# A minibinder against a Toprim domain-containing protein

The surface this binder covers is mostly helical, with a few loop residues alongside. It belongs to a Toprim domain-containing protein from Candidatus Methanosuratincola, and the sequence shown may be a single domain of it. The binder is a helical minibinder of 65 residues.

Target sequence: MRHKKGPKYFYEVIHNISELIEKINENSSLVLVEGENDEIALRLAKLRTPIATFCDSNLPRFEFVDRIARDYADSSVVILFDYDMEGSNAAKRMTVELEEKGVRVERGLRKKLGEILAKEGIRRIEEIPSILSKAEF

Starting binder: QKESNKELVSAAQFFSQFFIYKYKDLDDDELIEKFEQKLEKNKDLDEDEKKLVMKAFKAVLKARN

Predicted structure:
């Protein structure tokens, strides 16, 4: 048994994630992720907002940030890098750099998603689908 | 009951996307049969809840085409 709680608890967790994803769909112009596996996980969760992947860009962070700032000035962007130490630090740096260039970085939805994932013991965006196995349909 | 069904359907829709991705080599009829077999083994959902989940799965499957 992979969980102490019944499957209906995980239905609530999955629903809460889905609601956050829908708020991102409604309120953001771009989502930034580290790599392709994160994009796959978010698309499975019904994220519709365009995604840019930092690792797949093959650009230094400075040039990646410049590209985003050019195309998304005055737009709302959500950073969904992983919540481990490296990803959190990268998200903080990229937030500062994007805001310096006039991009609005939405922090609340990233924070709320991170709280849900931490409670479930995961810290990577690509691991979100693992919660589905705990629902045991 | 209305709110618990909302959460169930939301979870079923998300799981259905994952299931279809995981078994993407199967055609629609095979996917339906496989999902039905899995759902029949489920001991936590009542028959009305299983009907809702199966309906959500079929809707997700149809929408991908």
């Amino acid at each position: 048994m992979r969980h102490k709680k019944g499957p209906k608890y995980f239905y609530e967790v999955i629903h809460n994630i889905s609601e956050l994803i829908e708020k991102i769909n409604e309120n953001s112009s771009l989502v930034l992720v580290e790599g392709e596996n994160d994009e796959i996980a978010l698309r499975l969760a019904k994220l519709r907002t365009p995604i840019a992947t930092f690792c797949d860009s093959n650009l230094p962070r400075f040039e990646f940030v410049d590209r985003i700032a050019r195309d998304y000035a005055d737009s709302s962007v959500v950073i969904l890098f992983d919540y481990d130490m490296e990803g959190s630090n990268a998200a903080k740096r990229m937030t500062v750099e994007l805001e310096e260039k006039g991009v609005r970085v939405e922090r609340g939805l990233r924070k709320k998603l991170g709280e849900i994932l931490a409670k479930e013991g995961i810290r990577r965006i690509e691991e979100i689908p693992s919660i589905l196995s705990k629902a045991e349909f | 009951q209305k709110e618990s069904n909302k959460e169930l359907v939301s979870a079923a829709q998300f799981f259905s996307q994952f299931f279809i991705y995981k078994y993407k080599d199967l055609d629609d009829d095979e996917l339906i049969e496989k999902f039905e077999q899995k759902l029949e083994k489920n001991k936590d959902l009542d028959e009305d809840e299983k009907k809702l989940v199966m309906k959500a799965f079929k809707a997700v499957l149809k929408a991908r085409n």

All structures and binding changes here are computed from modelled interfaces, and none is measured. Each variant carries one or more substitutions in the binder and is compared with the parent sequence, the best design up to that point. The starting binder is the first parent, and the model cannot place it on the target with confidence.

## The binder's first and third helices

Weaker or stronger: the binder with A11Y?

Prediction: weaker. A large aromatic ring replaces a methyl group in the first helix. Neither version has a reliable placement on the target, so contacts cannot explain the decline. A11 stays.

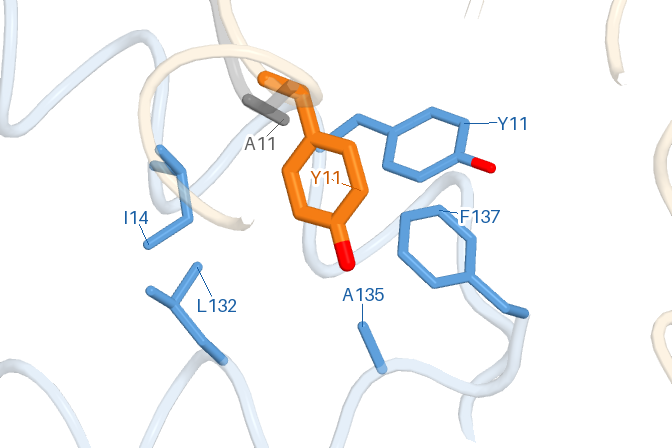
A11Y with target Y11, I14, L132, A135 and F137, showing the old side chain in gray, the new one in orange and the target's residues in blue. Here and below, any dashes link polar atoms that lie close in one sampled model; some don't hold up in repeat predictions, and the text doesn't count them.

Is S10T, also in the first helix, harmful or helpful?

Prediction: neither, apparently. Threonine keeps serine's hydroxyl and adds a methyl group. This modest change leaves the binder's placement uncertain, and the parent keeps S10.

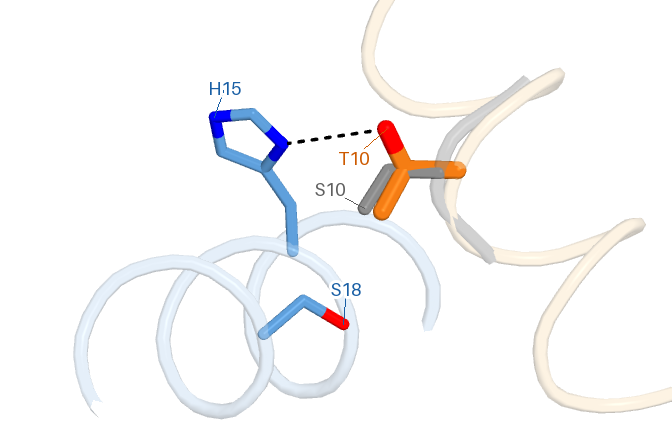
S10T with target H15 and S18.

True or false: the V53W variant would outperform the parent sequence in binding the target.

Prediction: false, it would underperform. Tryptophan adds considerable bulk to the third helix, but with no dependable arrangement before or after, the cause remains open. V53 is retained.

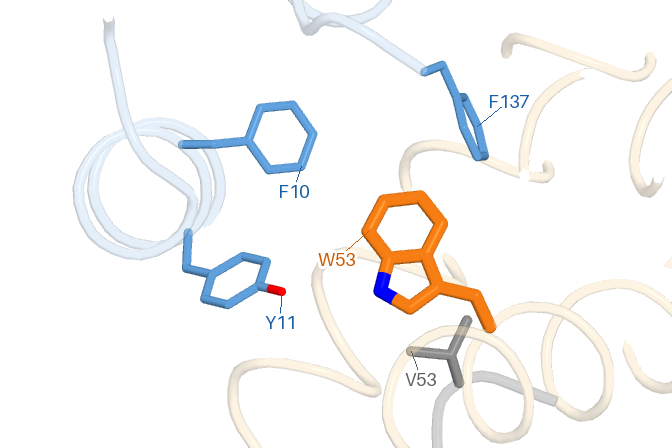
V53W with target F10, Y11 and F137.

## Along the first helix

Relative to the parent sequence, would F14L be expected to raise or lower binding?

Prediction: raise it, most likely, and by a wide margin. The binder now takes up a well-defined position, with its L14 nestled among target I14, S18, A45, K46 and L132. Much of that site is nonpolar, and a branched leucine plausibly fits its contours better than a flat, rigid ring. F14L is carried forward.

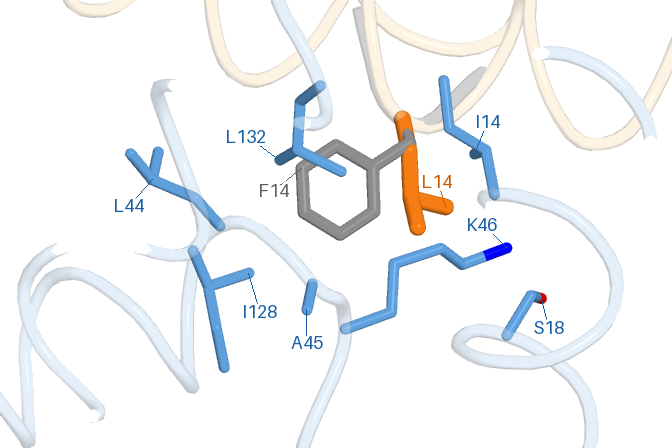
F14L with target I14, S18, A45, K46 and L132.

Weaker or stronger: the binder with L14Y?

Prediction: much weaker. Leucine's contacts around target I14, A45 and L132 give way to an uncertain placement. Tyrosine brings back a ring like the original phenylalanine, which supports the idea that shape matters here. L14 stays.

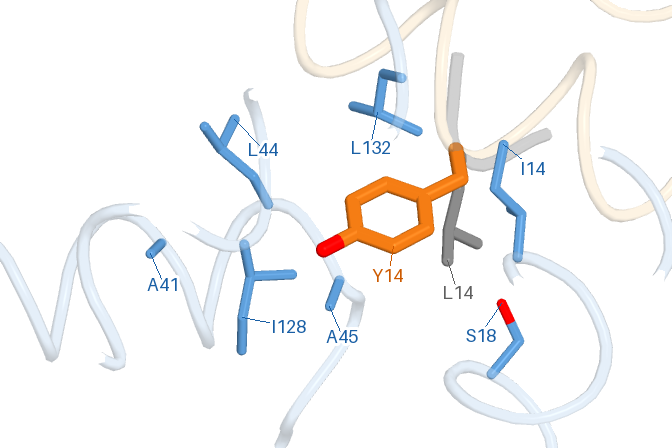
L14Y with target I14, S18, L44, A45 and L132.

Is F18Y, a turn further along the helix, harmful or helpful?

Prediction: helpful, apparently. The binder's phenylalanine lies against target P129 and S133, and tyrosine keeps those contacts while also reaching L132. No hydrogen bond appears for the added hydroxyl, so the gain may come from fuller coverage of this patch. F18Y joins the parent sequence.

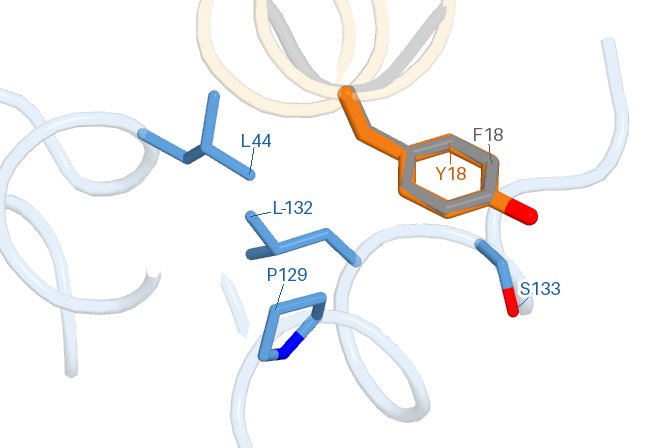
F18Y with target L44, P129, L132 and S133.

True or false: the K6F variant would outperform the parent sequence.

Prediction: false, it would underperform badly. Lysine and phenylalanine both touch target H15, so the contacts do not account for the drop. One possibility is that this spot near the start of the binder is exposed to water and suits a polar side chain better than an oily ring. K6 remains.

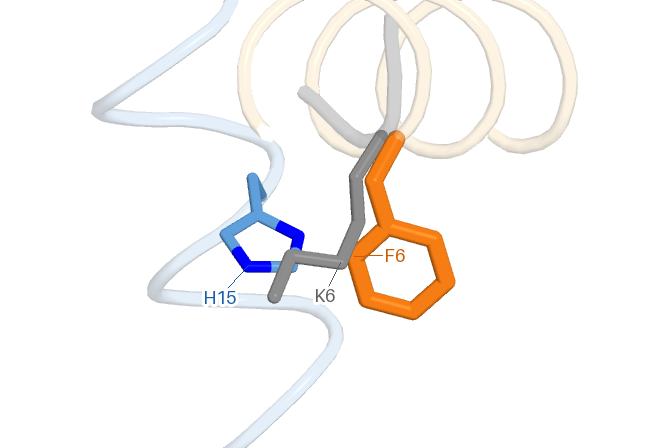
K6F with target H15.

Would L14K be expected to raise or lower binding relative to the parent sequence?

Prediction: lower it sharply, most likely. The model no longer settles on a position for the binder. Lysine would bring a positive charge into the nonpolar site around target I14, A45 and L132, and close to target K46, both plausible costs. The parent keeps L14.

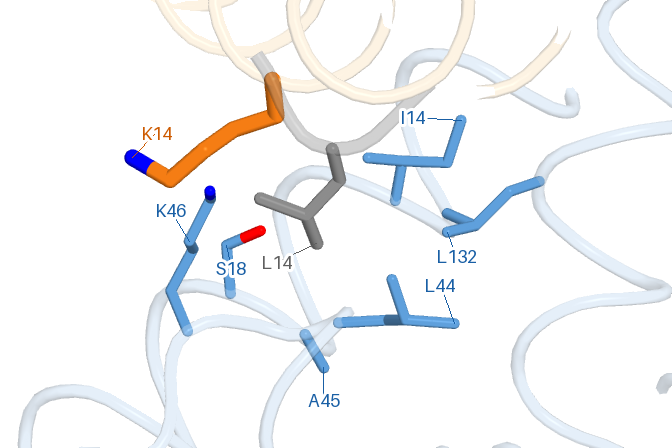
L14K with target I14, S18, A45, K46 and L132.

Weaker or stronger: the binder with L8Y+A11L+Y18F?

Prediction: far weaker. In the parent, binder L8 and A11 both meet target Y11 and F137, with A11 also touching I14, while binder Y18 covers P129, L132 and S133. The variant has no reliable placement. Phenylalanine at 18 has already proved compatible with a defined complex, so crowding at 8 or 11 is a reasonable suspicion, though the effects cannot be separated. None of the substitutions is kept.

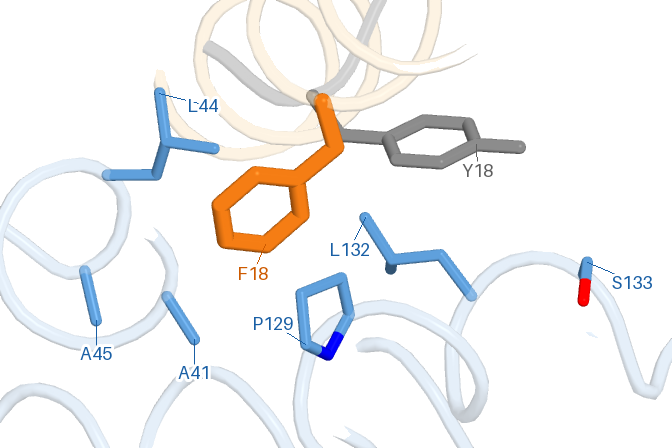
Y18F, one of this variant's substitutions, with target L44, P129, L132 and S133.

## The first helix, second helix and loops

Is E7N+Q17N+Q37K harmful or helpful?

Prediction: helpful, apparently. Binder E7 touches target Y11, E12 and H15, which puts its negative charge near that of E12. Neutral asparagine keeps the contacts without the like-charge pairing. At binder position 17, the shorter asparagine still touches target L44 and adds a hydrogen bond to its backbone. Position 37, in the second helix, has no lasting contact with the target either way.

Relief of repulsion and the new hydrogen bond are both credible explanations, but neither is tested alone. All three substitutions enter the parent sequence.

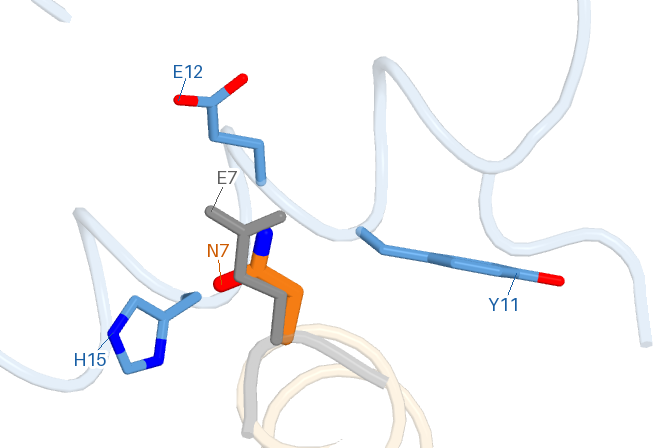
E7N, one of this variant's substitutions, with target Y11, E12 and H15.

True or false: the Y18A variant would outperform the parent sequence.

Prediction: false, it would underperform. In the current parent, binder Y18 rests against target L132 and S133, whereas alanine reaches only L132. Together with the phenylalanine result, this suggests that the patch favors a side chain long enough to span it. Y18 stays.

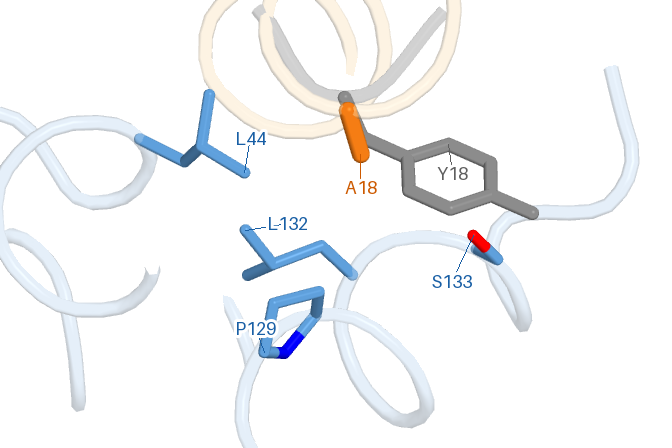
Y18A with target L44, P129, L132 and S133.

Relative to the parent sequence, would D25G+I32L+D44Y be expected to raise or lower binding?

Prediction: neither; it would likely leave binding about the same. Binder positions 25, in a loop, and 32, in the second helix, make no persistent target contact before or after. Position 44, in another loop, touches target P7 as either aspartate or tyrosine, so the ring finds no new partner. The parent is unchanged.

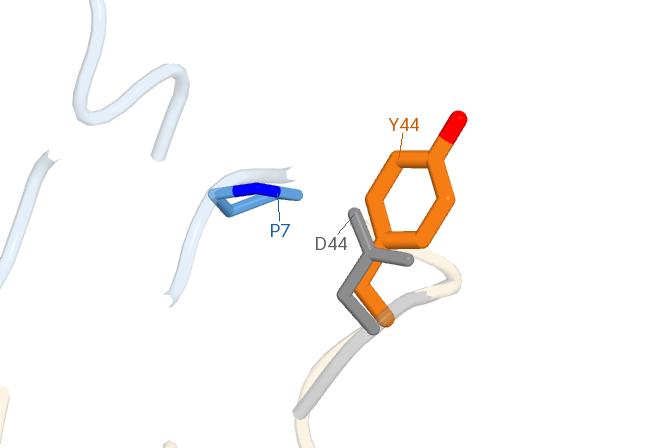
D44Y, one of this variant's substitutions, with target P7.

Weaker or stronger: the binder with Y23F?

Prediction: neither. The substitution removes a hydroxyl from a loop residue that does not steadily engage the target in either form. Elsewhere, binder D44 loses touch with target P7 at no evident cost, which suggests that this contact contributes little. Y23 is retained.

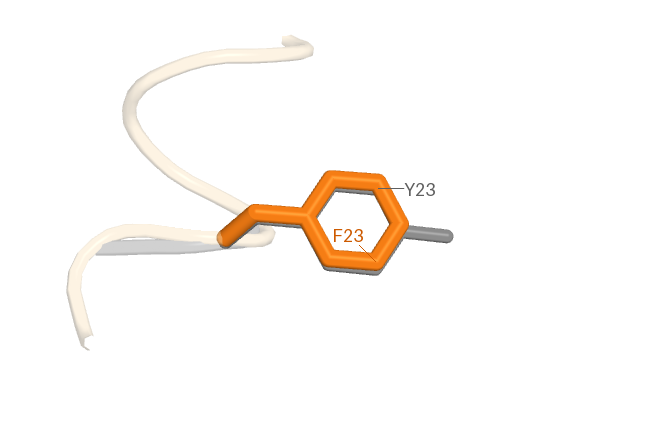
Y23F, with no target residue close enough to be drawn.

## The target-facing side of the first helix

Is A11H harmful or helpful?

Prediction: very harmful, apparently. Binder A11 sits against target Y11, I14 and F137. Histidine keeps Y11 and F137 and forms a hydrogen bond to the backbone of target A135, but loses I14. The change also spreads. Binder N7 gives up its packing against target Y11, E12 and H15 and instead hydrogen-bonds to Y11 through its backbone. Binder F15 comes to touch target E136, and binder K38 forms a salt bridge with that same glutamate.

The larger side chain probably shifts the helix out of its close fit, and the new polar bonds do not compensate. Every enlargement tried at position 11, alone or in combination, fares worse than alanine. A11 stays.

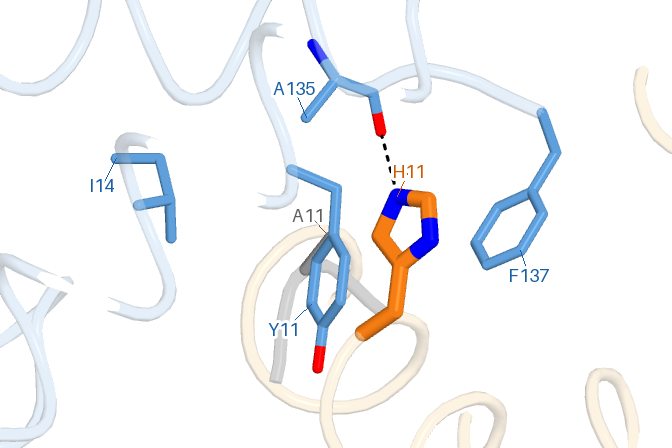
A11H with target Y11, I14, A135 and F137.

True or false: the L14H+N17I+K38I variant would outperform the parent sequence.

Prediction: false, it would fall far short. The binder's placement becomes uncertain. Histidine puts a polar ring in leucine's site among target I14, A45 and L132. Isoleucine at 17 has no side-chain group that can hydrogen-bond to the backbone of target L44, and the substitution at 38 replaces a second-helix lysine that touches target F137. Earlier variants make L14H a suspect, but any of the three could contribute. All are discarded.

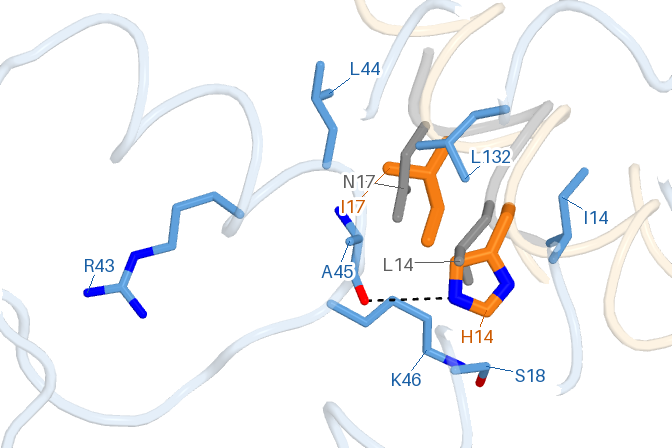
L14H and N17I with target I14, S18, L44, A45, K46 and L132.

Would L8R+A12L+Y21F be expected to raise or lower binding relative to the parent sequence?

Prediction: lower it greatly, most likely. In the parent, binder L8 lies against target Y11 and F137, A12 against F137, and Y21 against I40 and L44. The variant cannot be positioned with confidence. A charge at 8 and extra bulk at 12 could both disturb the fit around target F137, although a role for the lost hydroxyl at 21 cannot be excluded. The parent stands.

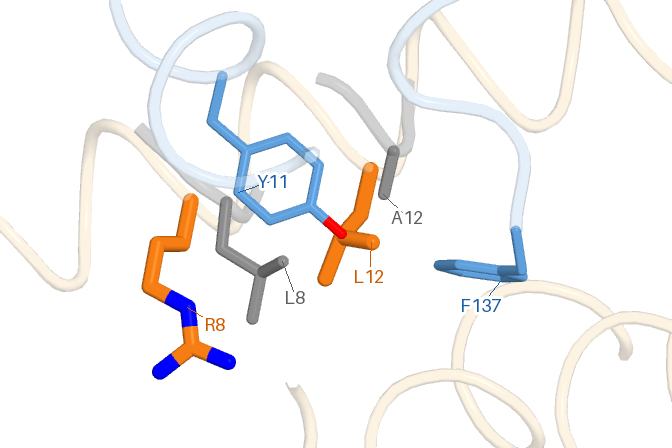
L8R and A12L with target Y11 and F137.

Weaker or stronger: the binder with L14W?

Prediction: much weaker. Tryptophan does find a defined position. It keeps leucine's contacts with target I14, A45 and L132, trades S18 and K46 for I17, L44 and I128, and hydrogen-bonds to the backbone of L44. However, binder F15 loses target S133 and A135, binder Y18 loses S133, and binder D44 comes close to the like charge of target E136. The large ring seems to be accommodated at its neighbors' expense, so a well-connected side chain can still make a poorer interface. L14 remains.

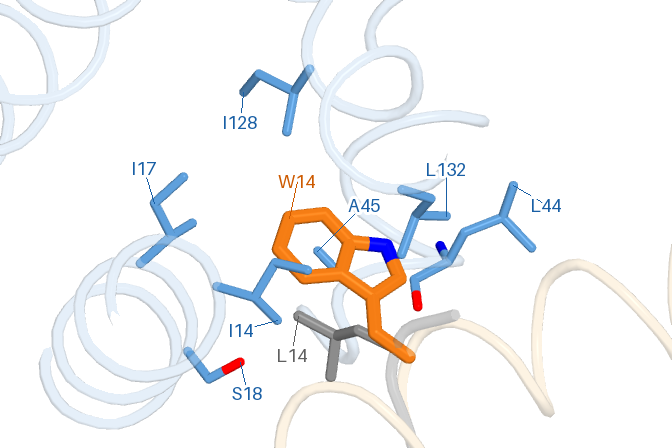
L14W with target I14, I17, L44, A45, I128 and L132.

Is K6E harmful or helpful?

Prediction: neither, apparently. Binder K6 lies against target H15, while glutamate only grazes it. Reversing the charge and loosening the contact have little effect, so the earlier decline with phenylalanine may reflect the loss of polarity more than the loss of lysine itself. The parent keeps K6.

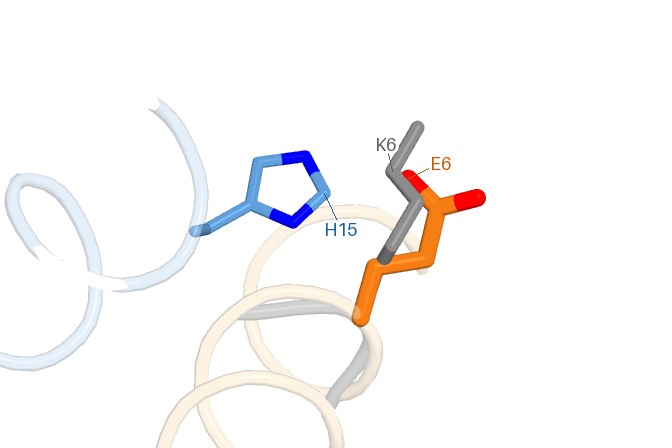
K6E with target H15.

## What this target wants from a binder

The best design carries E7N+F14L+Q17N+F18Y+Q37K. It is predicted to bind far better than the starting binder, with a confidently modelled interface.

Best sequence: QKESNKNLVSAAQLFSNYFIYKYKDLDDDELIEKFEKKLEKNKDLDEDEKKLVMKAFKAVLKARN

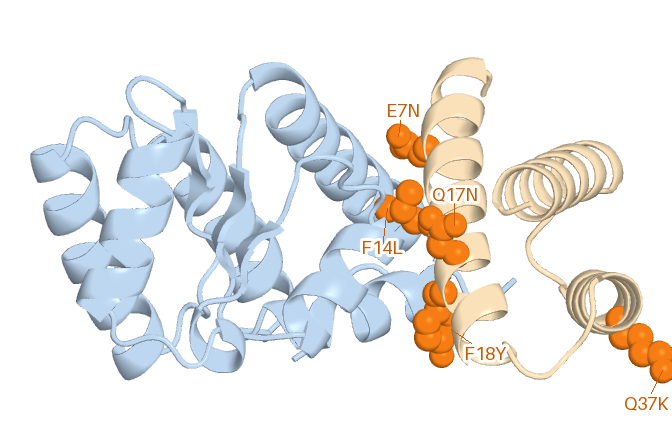
The whole final complex, with the target in pale blue, the binder in pale orange and the side chains that differ from the start as orange spheres.

The predictions favor an interface carried by the binder's first helix. The clearest preference is at position 14, where a medium-sized, branched, nonpolar leucine fits among target I14, S18, A45, K46 and L132. Position 11 favors a small alanine against target Y11, I14 and F137. At 18, tyrosine covers target L132 and S133 and is preferred to both phenylalanine and alanine.

Target F137 is another focus, surrounded by binder L8, A11, A12, F15, K38, L45 and V53, while binder Y21 covers target I40 and L44. Several of these binder residues are changed only in combination or not at all, so their individual needs are less certain.

Around this core, the predictions favor polar side chains. Binder N7 avoids a like charge beside target E12, and N17 bonds to the backbone of target L44, though their benefit is seen only jointly with K37. Untested alone or only lightly varied, further modelled hydrogen bonds join binder S10 to target H15, Q13 to K46, and N42 to the backbone of E136. Position 6 accepts either charge, and the substitutions tried at 23, 25, 32 and 44 make little difference.

The predictions argue against rings or lysine at 14, extra bulk at 11, truncation at 18 and phenylalanine at 6. They also caution against gaining a hydrogen bond at the price of the surrounding fit.